The target is a Ribonuclease HI family protein from Bacteria candidate phyla.

Target sequence: MQKLLINIDGASQGNPGEASIGIVITDGEGRIIEEVSQRIERTTNNIAEYKALIEAAKLAVDYSPQRVIFFTDSQLLANQINGLYRVRKPHLEKLHREAELLLRKLPEWQIRFVEREANYKAHRLAHRALLESATPAEAESLPDRIRQKVSELGAEDQHRVLEFVNRLLEDQKLN

Starting binder sequence: NDLSFLKSPRARRAFEAFEAFWAEYQRMRKAGESEEAIKAYLREQKEKNAEFSFVAIIDALLN

Nothing here was tested in the lab: every structure and every effect on binding is a model's prediction.

## Candidate 1

Does Y25N reduce the binder's affinity for the target? Yes, predicted affinity falls sharply, so the starting design stays. Binder Y25, in helix 1, hydrogen-bonds to the backbone of target G28. The variant has no reliable pose, perhaps because asparagine is too short to reach that loop.

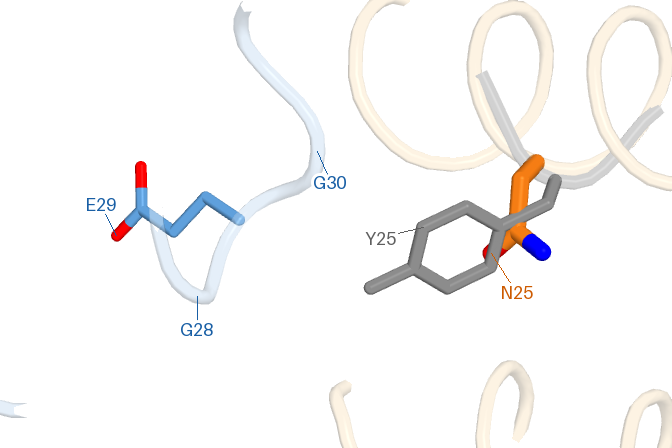
Y25N overlaid on the earlier pose by target G28, E29 and G30, with the old side chain gray, the new one orange and target residues blue. Each close-up shows one of several predicted models, with close polar atoms joined by dashes; a bond that most other predictions lack is treated as absent in the text.

## Candidate 2

Should we expect Q26M+A60L to leave binding intact? No, predicted binding is much worse, with no convincing pose, and both mutations are dropped. Binder Q26 hydrogen-bonds to the target's G30 backbone, which methionine's side chain cannot readily do. Binder A60, in helix 3, nestles against target L5, I69 and F71, where leucine may be too bulky.

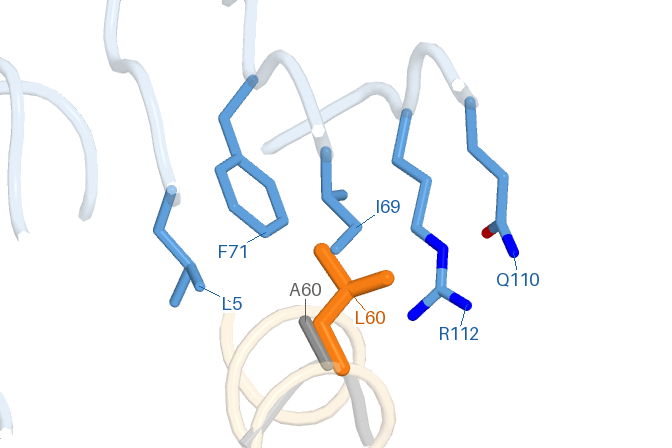
A60L overlaid on the earlier pose, near target L5, I69 and F71.

## Candidate 3

How is binding affected by F15N+R29W+S53R+N63Y? Very negatively in the model, so the set is discarded. Originally, binder F15 lies against target E117 and Y120, R29 against target E29, and S53 and N63 hydrogen-bond with target E115 and R67. No dependable pose remains, and no single mutation can be blamed.

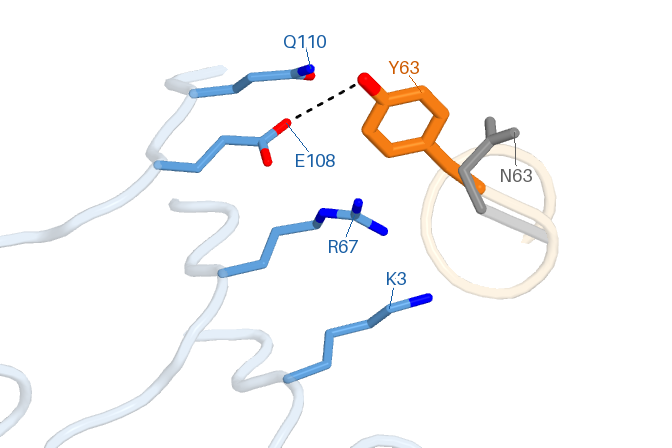
N63Y near target K3, R67, E108 and Q110.

## Candidate 4

Does Y25D+I57V gain or lose affinity against the best design so far? It is predicted to lose heavily and is set aside, its pose uncertain. Aspartate puts a short, negative side chain beside the target's acidic G28–E29 loop. Valine trims binder I57, possibly loosening its fit against target F71 and V114.

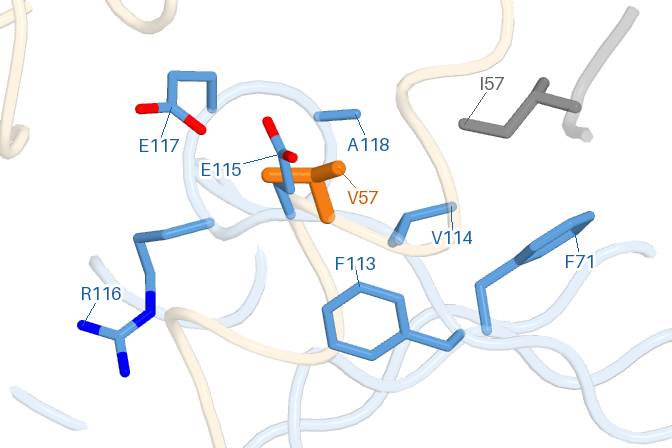
I57V overlaid on the earlier pose, near target F71 and V114.

## Candidate 5

Does D2V+L3F+F15L+R29P reduce affinity? Yes, computed affinity drops steeply, and none is kept. Binder D2 grazes target Y120, L3 and F15 rest on it, and R29 meets target E29. The variant cannot be placed reliably. Proline may disrupt helix 1, though its effect is not isolated.

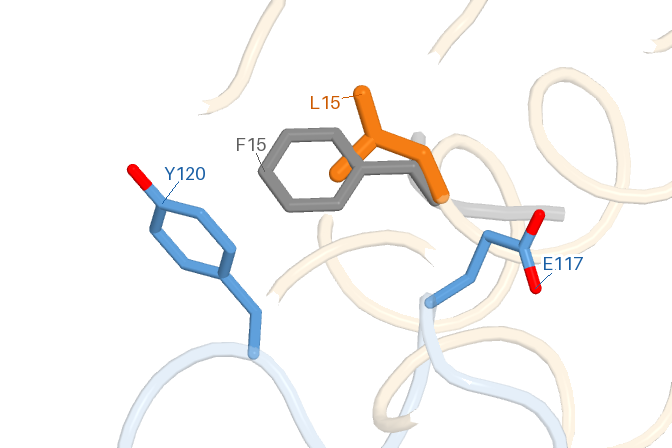
F15L overlaid on the earlier pose, beside target E117 and Y120.

## Candidate 6

Should we expect F18L+Y25D+R29T+A56I to change binding? Yes, the prediction is far worse, with no trustworthy pose, so the starting design stands. Binder F18, R29 and A56 contact target A118, E29 and R112, respectively. Losing the tyrosine that bonds to target G28 is again a plausible cause.

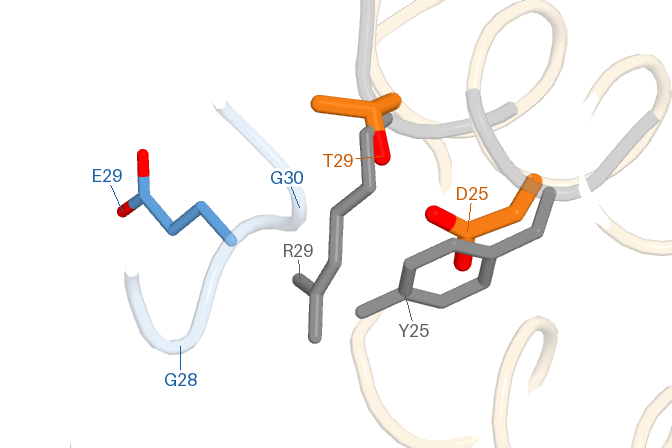
Y25D and R29T overlaid on the earlier pose, by target G28, E29 and G30.

## Candidate 7

What does D2A+S53A+F54Y+A60V do to binding? It greatly weakens predicted binding and is rejected, with no clear pose. Binder D2 and F54 only brush the target. Likelier causes are losing the hydroxyl of binder S53, which hydrogen-bonds with the target's E115 backbone, or crowding a branched valine against target I69 and F71.

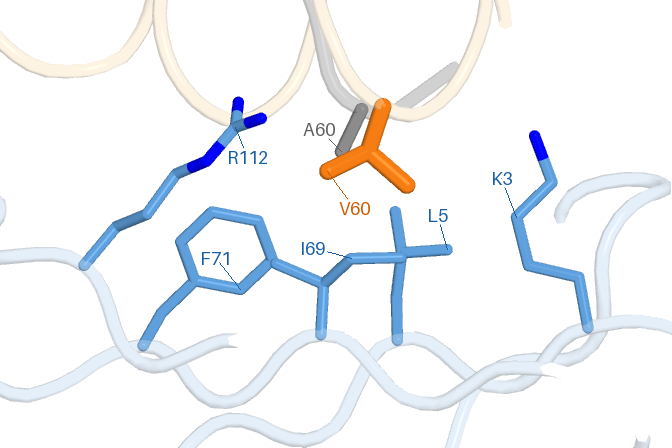
A60V overlaid on the earlier pose, near target L5, I69 and F71.

## Candidate 8

Does D2G+A11W gain or lose affinity? It loses predicted affinity, though less drastically, and is not retained. Binder D2 hardly reaches target Y120, while A11 sits against target E117. The new pose is unreliable; tryptophan may not fit where a methyl group did.

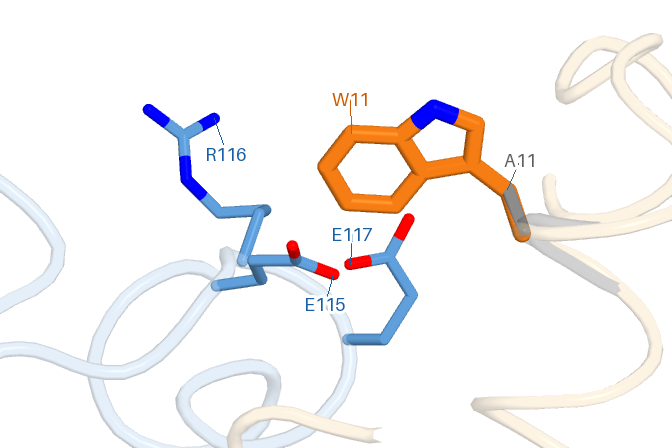
A11W overlaid on the earlier pose, by target E115, R116 and E117.

## Candidate 9

Does F18Q+R29Y reduce affinity? No, predicted affinity rises greatly, making this the best design so far. Binder Q18 only skims target E117 and A118, where phenylalanine rested on A118, and Y29 keeps arginine's contact with target E29. Elsewhere, binder D59 gains a salt bridge to target R112, Q26 and L61 settle against target G30 and G28, and A11 eases off E117. The binder may be seating better overall, but neither mutation can be credited alone.

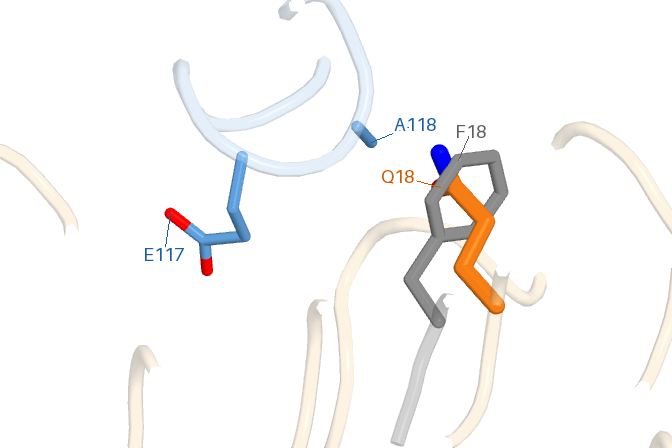
F18Q beside target E117 and A118.

## Candidate 10

Should we expect A11V+I57F+A60H+L61H to leave binding intact? No, modelled binding deteriorates badly, and the set is dropped without a credible pose. Binder A11 is peripheral, but I57, A60 and L61 cover target F71, I69 and L5. Larger or more polar rings probably fit this hydrophobic strand surface poorly.

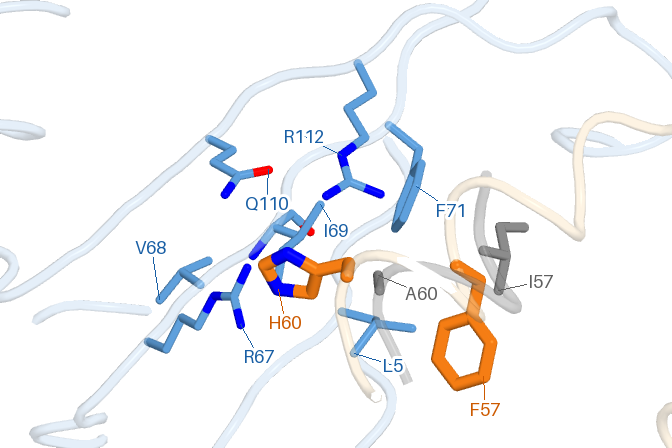
A60H and I57F overlaid on the earlier pose, near target L5, I69 and F71.

## Candidate 11

How does binding respond to F5M+E19Y? Very negatively, by prediction, so candidate 9 remains the base. Binder F5 lay against target E117 and Y120, and E19 grazed target K121; neither replacement holds a lasting contact. The pose shifts, costing binder W22 its contact with target T26, and Y25 and R29's neighbor Q26 their hydrogen bonds to target G28 and G30. New contacts with target E29 and F71 apparently do not compensate.

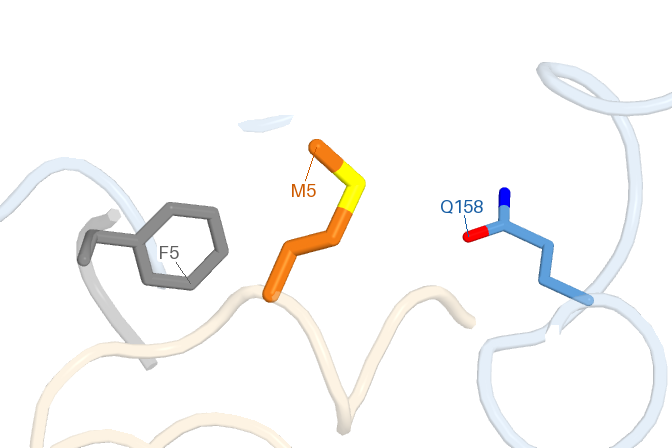
F5M with the old binder overlaid on the new pose, and target Q158.

## Candidate 12

Does I57P gain or lose affinity against the best design so far? It suffers a large predicted loss and is discarded, its pose unresolved. Binder I57 leans on target F71. Proline offers less hydrophobic reach and lacks a backbone NH, so it probably also distorts helix 3.

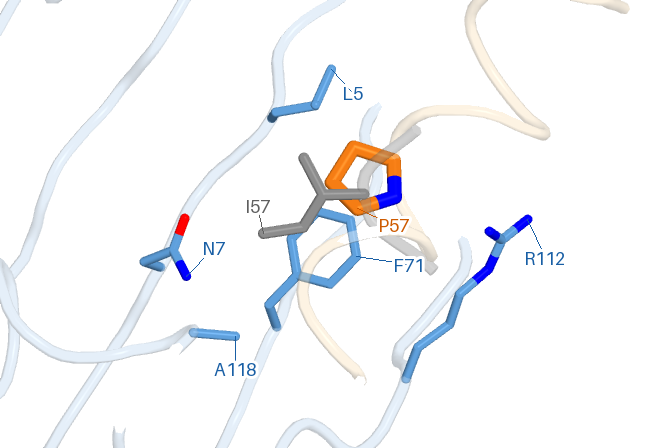
I57P overlaid on the earlier pose, near target L5 and F71.

## Candidate 13

Does Q26R reduce affinity? No, computed affinity increases, and this becomes the best design so far. Like glutamine, binder R26 touches target G30 and hydrogen-bonds to its backbone, so the contacts do not explain the gain. A positive charge near target E29 might help.

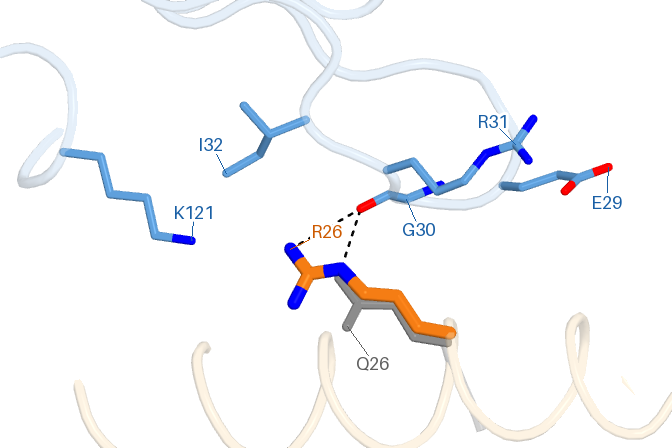
Q26R near target E29, G30 and R31.

## Candidate 14

Should we expect A60N to change binding? Yes, it is predicted to be much worse, so alanine stays. Binder N60 keeps the backbone bond to target K3 and the contact with I69, and adds a hydrogen bond to R67, but leaves L5. Binder A56 and D59 lose their bonds to target R112, and L61 its bond to K3, despite gains elsewhere at target Y120 and A118. As with the other replacements here, extra bulk may unseat helix 3.

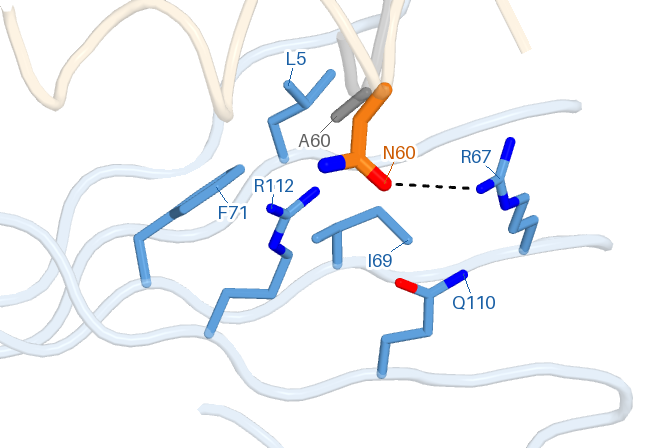
A60N among target L5, R67, I69 and F71.

## Candidate 15

How is binding affected by R10K+A14L+F15L+A56Q? Positively in the model, and all four carry forward. Binder K10 gives up arginine's salt bridges to target E115 and E117, while L14 and L15 preserve contacts with target E117 and Y120. Binder Q56 keeps its backbone bond to target R112 and also reaches V114, and binder L3 gains target H123, R124 and H127. Added packing may outweigh the lost salt bridges, though individual contributions are unknown. F15L, also part of candidate 5, is evidently tolerated in this setting.

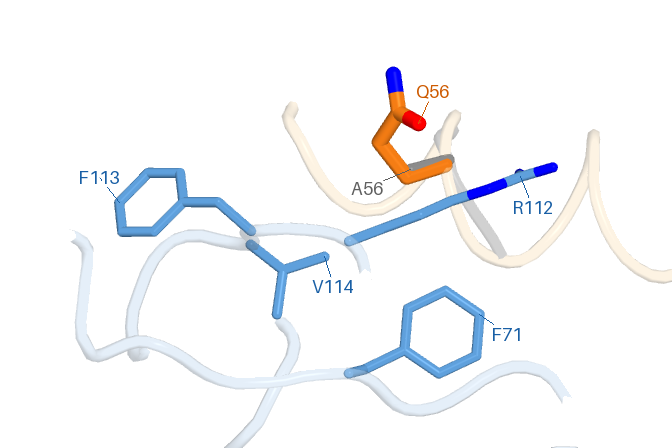
A56Q near target F71, R112 and V114.

## Candidate 16

Does Y25S+Y29T gain or lose affinity? It loses a great deal in the prediction, and both tyrosines stay. Binder Y25 spans target G28, E29 and G30, and Y29 rests on target E29. No firm pose emerges; serine and threonine keep a hydroxyl but presumably lack the rings' reach and surface.

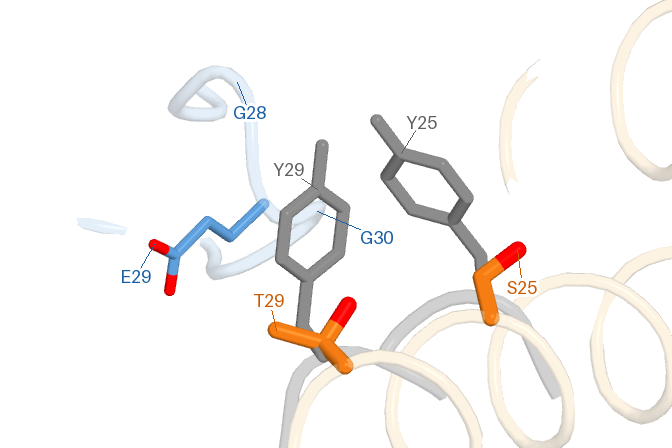
Y25S and Y29T overlaid on the earlier pose, by target G28, E29 and G30.

## Candidate 17

Does L15F+I57R reduce affinity? Yes, predicted affinity plunges, the pose is in doubt, and neither is kept. Binder L15 contacts target Y120, as phenylalanine did in earlier designs. That makes I57R the stronger suspect, since it brings a charge to the hydrophobic surface at target F71.

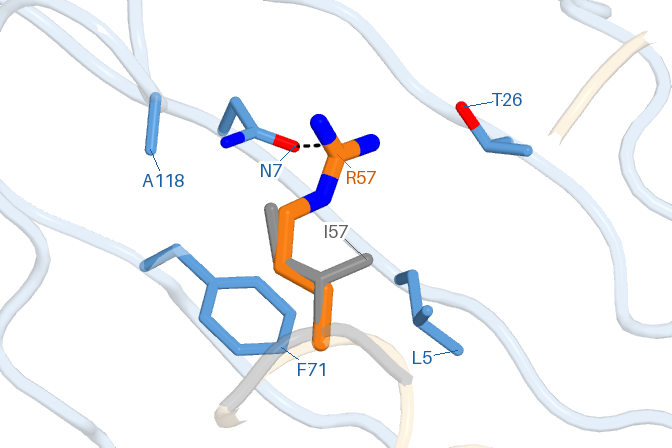
I57R near target L5, N7 and F71.

## Candidate 18

Should we expect L3Y+Y25W to leave binding intact? No, predicted binding worsens greatly, and the pair is rejected. Binder Y3 trades target H123, R124 and H127 for Y120. Binder W25 retains the hydrogen bond to target G28 and contact with E29, but no longer lies against G28 and G30. Binder F5 also leaves target R116 and E117, while Q18 gains A118. Reduced packing at both mutated sites may explain the loss.

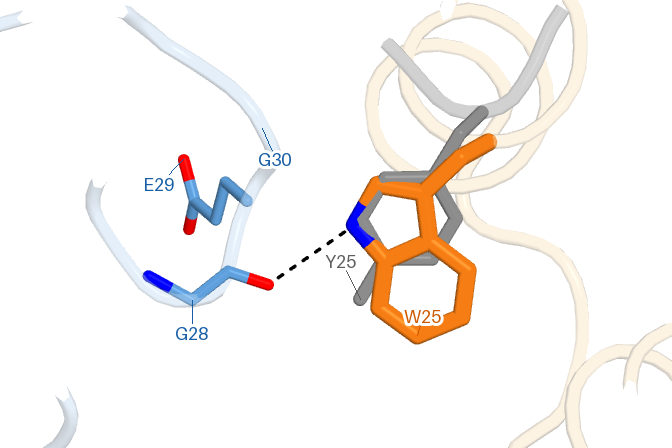
Y25W beside target G28, E29 and G30.

## What this target wants

Candidate 15 is the best overall, with far better predicted binding than the start and a confidently modelled interface. It carries R10K+A14L+F15L+F18Q+Q26R+R29Y+A56Q.

Final binder sequence: NDLSFLKSPKARRLLEAQEAFWAEYRRMYKAGESEEAIKAYLREQKEKNAEFSFVQIIDALLN

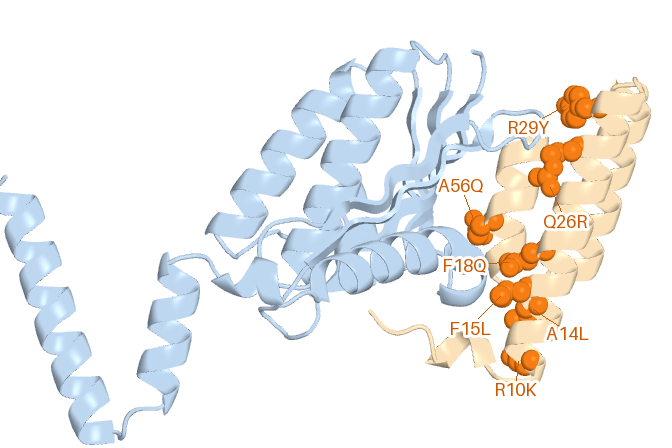
The final complex, with the target pale blue, the binder pale orange and side chains that differ from the start as orange spheres.

At the target's G28–G30 loop, the predictions favor aromatic surface and hydrogen bonds to the backbone, supplied by binder W22, Y25, R26 and Y29. Every candidate replacing Y25 fares much worse, whereas arginine improves on glutamine at 26.

On the target's strands, they favor closely fitted nonpolar side chains: binder I57 on target F71, a small A60 on L5 and I69, and L61 on L5. Around these, binder S53 bonds to target E115, Q56 reaches V114, and D59 pairs with R112.

Along the target's R116–H127 helix, the favored design combines hydrophobic binder L3, F5, L14 and L15 with polar Q18, which bonds to the target's E117 backbone, and E19, which pairs with target K121. Evidence for these comes from contacts and combined mutations.

The predictions argue against short side chains at binder position 25, anything larger than alanine at 60, and proline or probably charge at 57.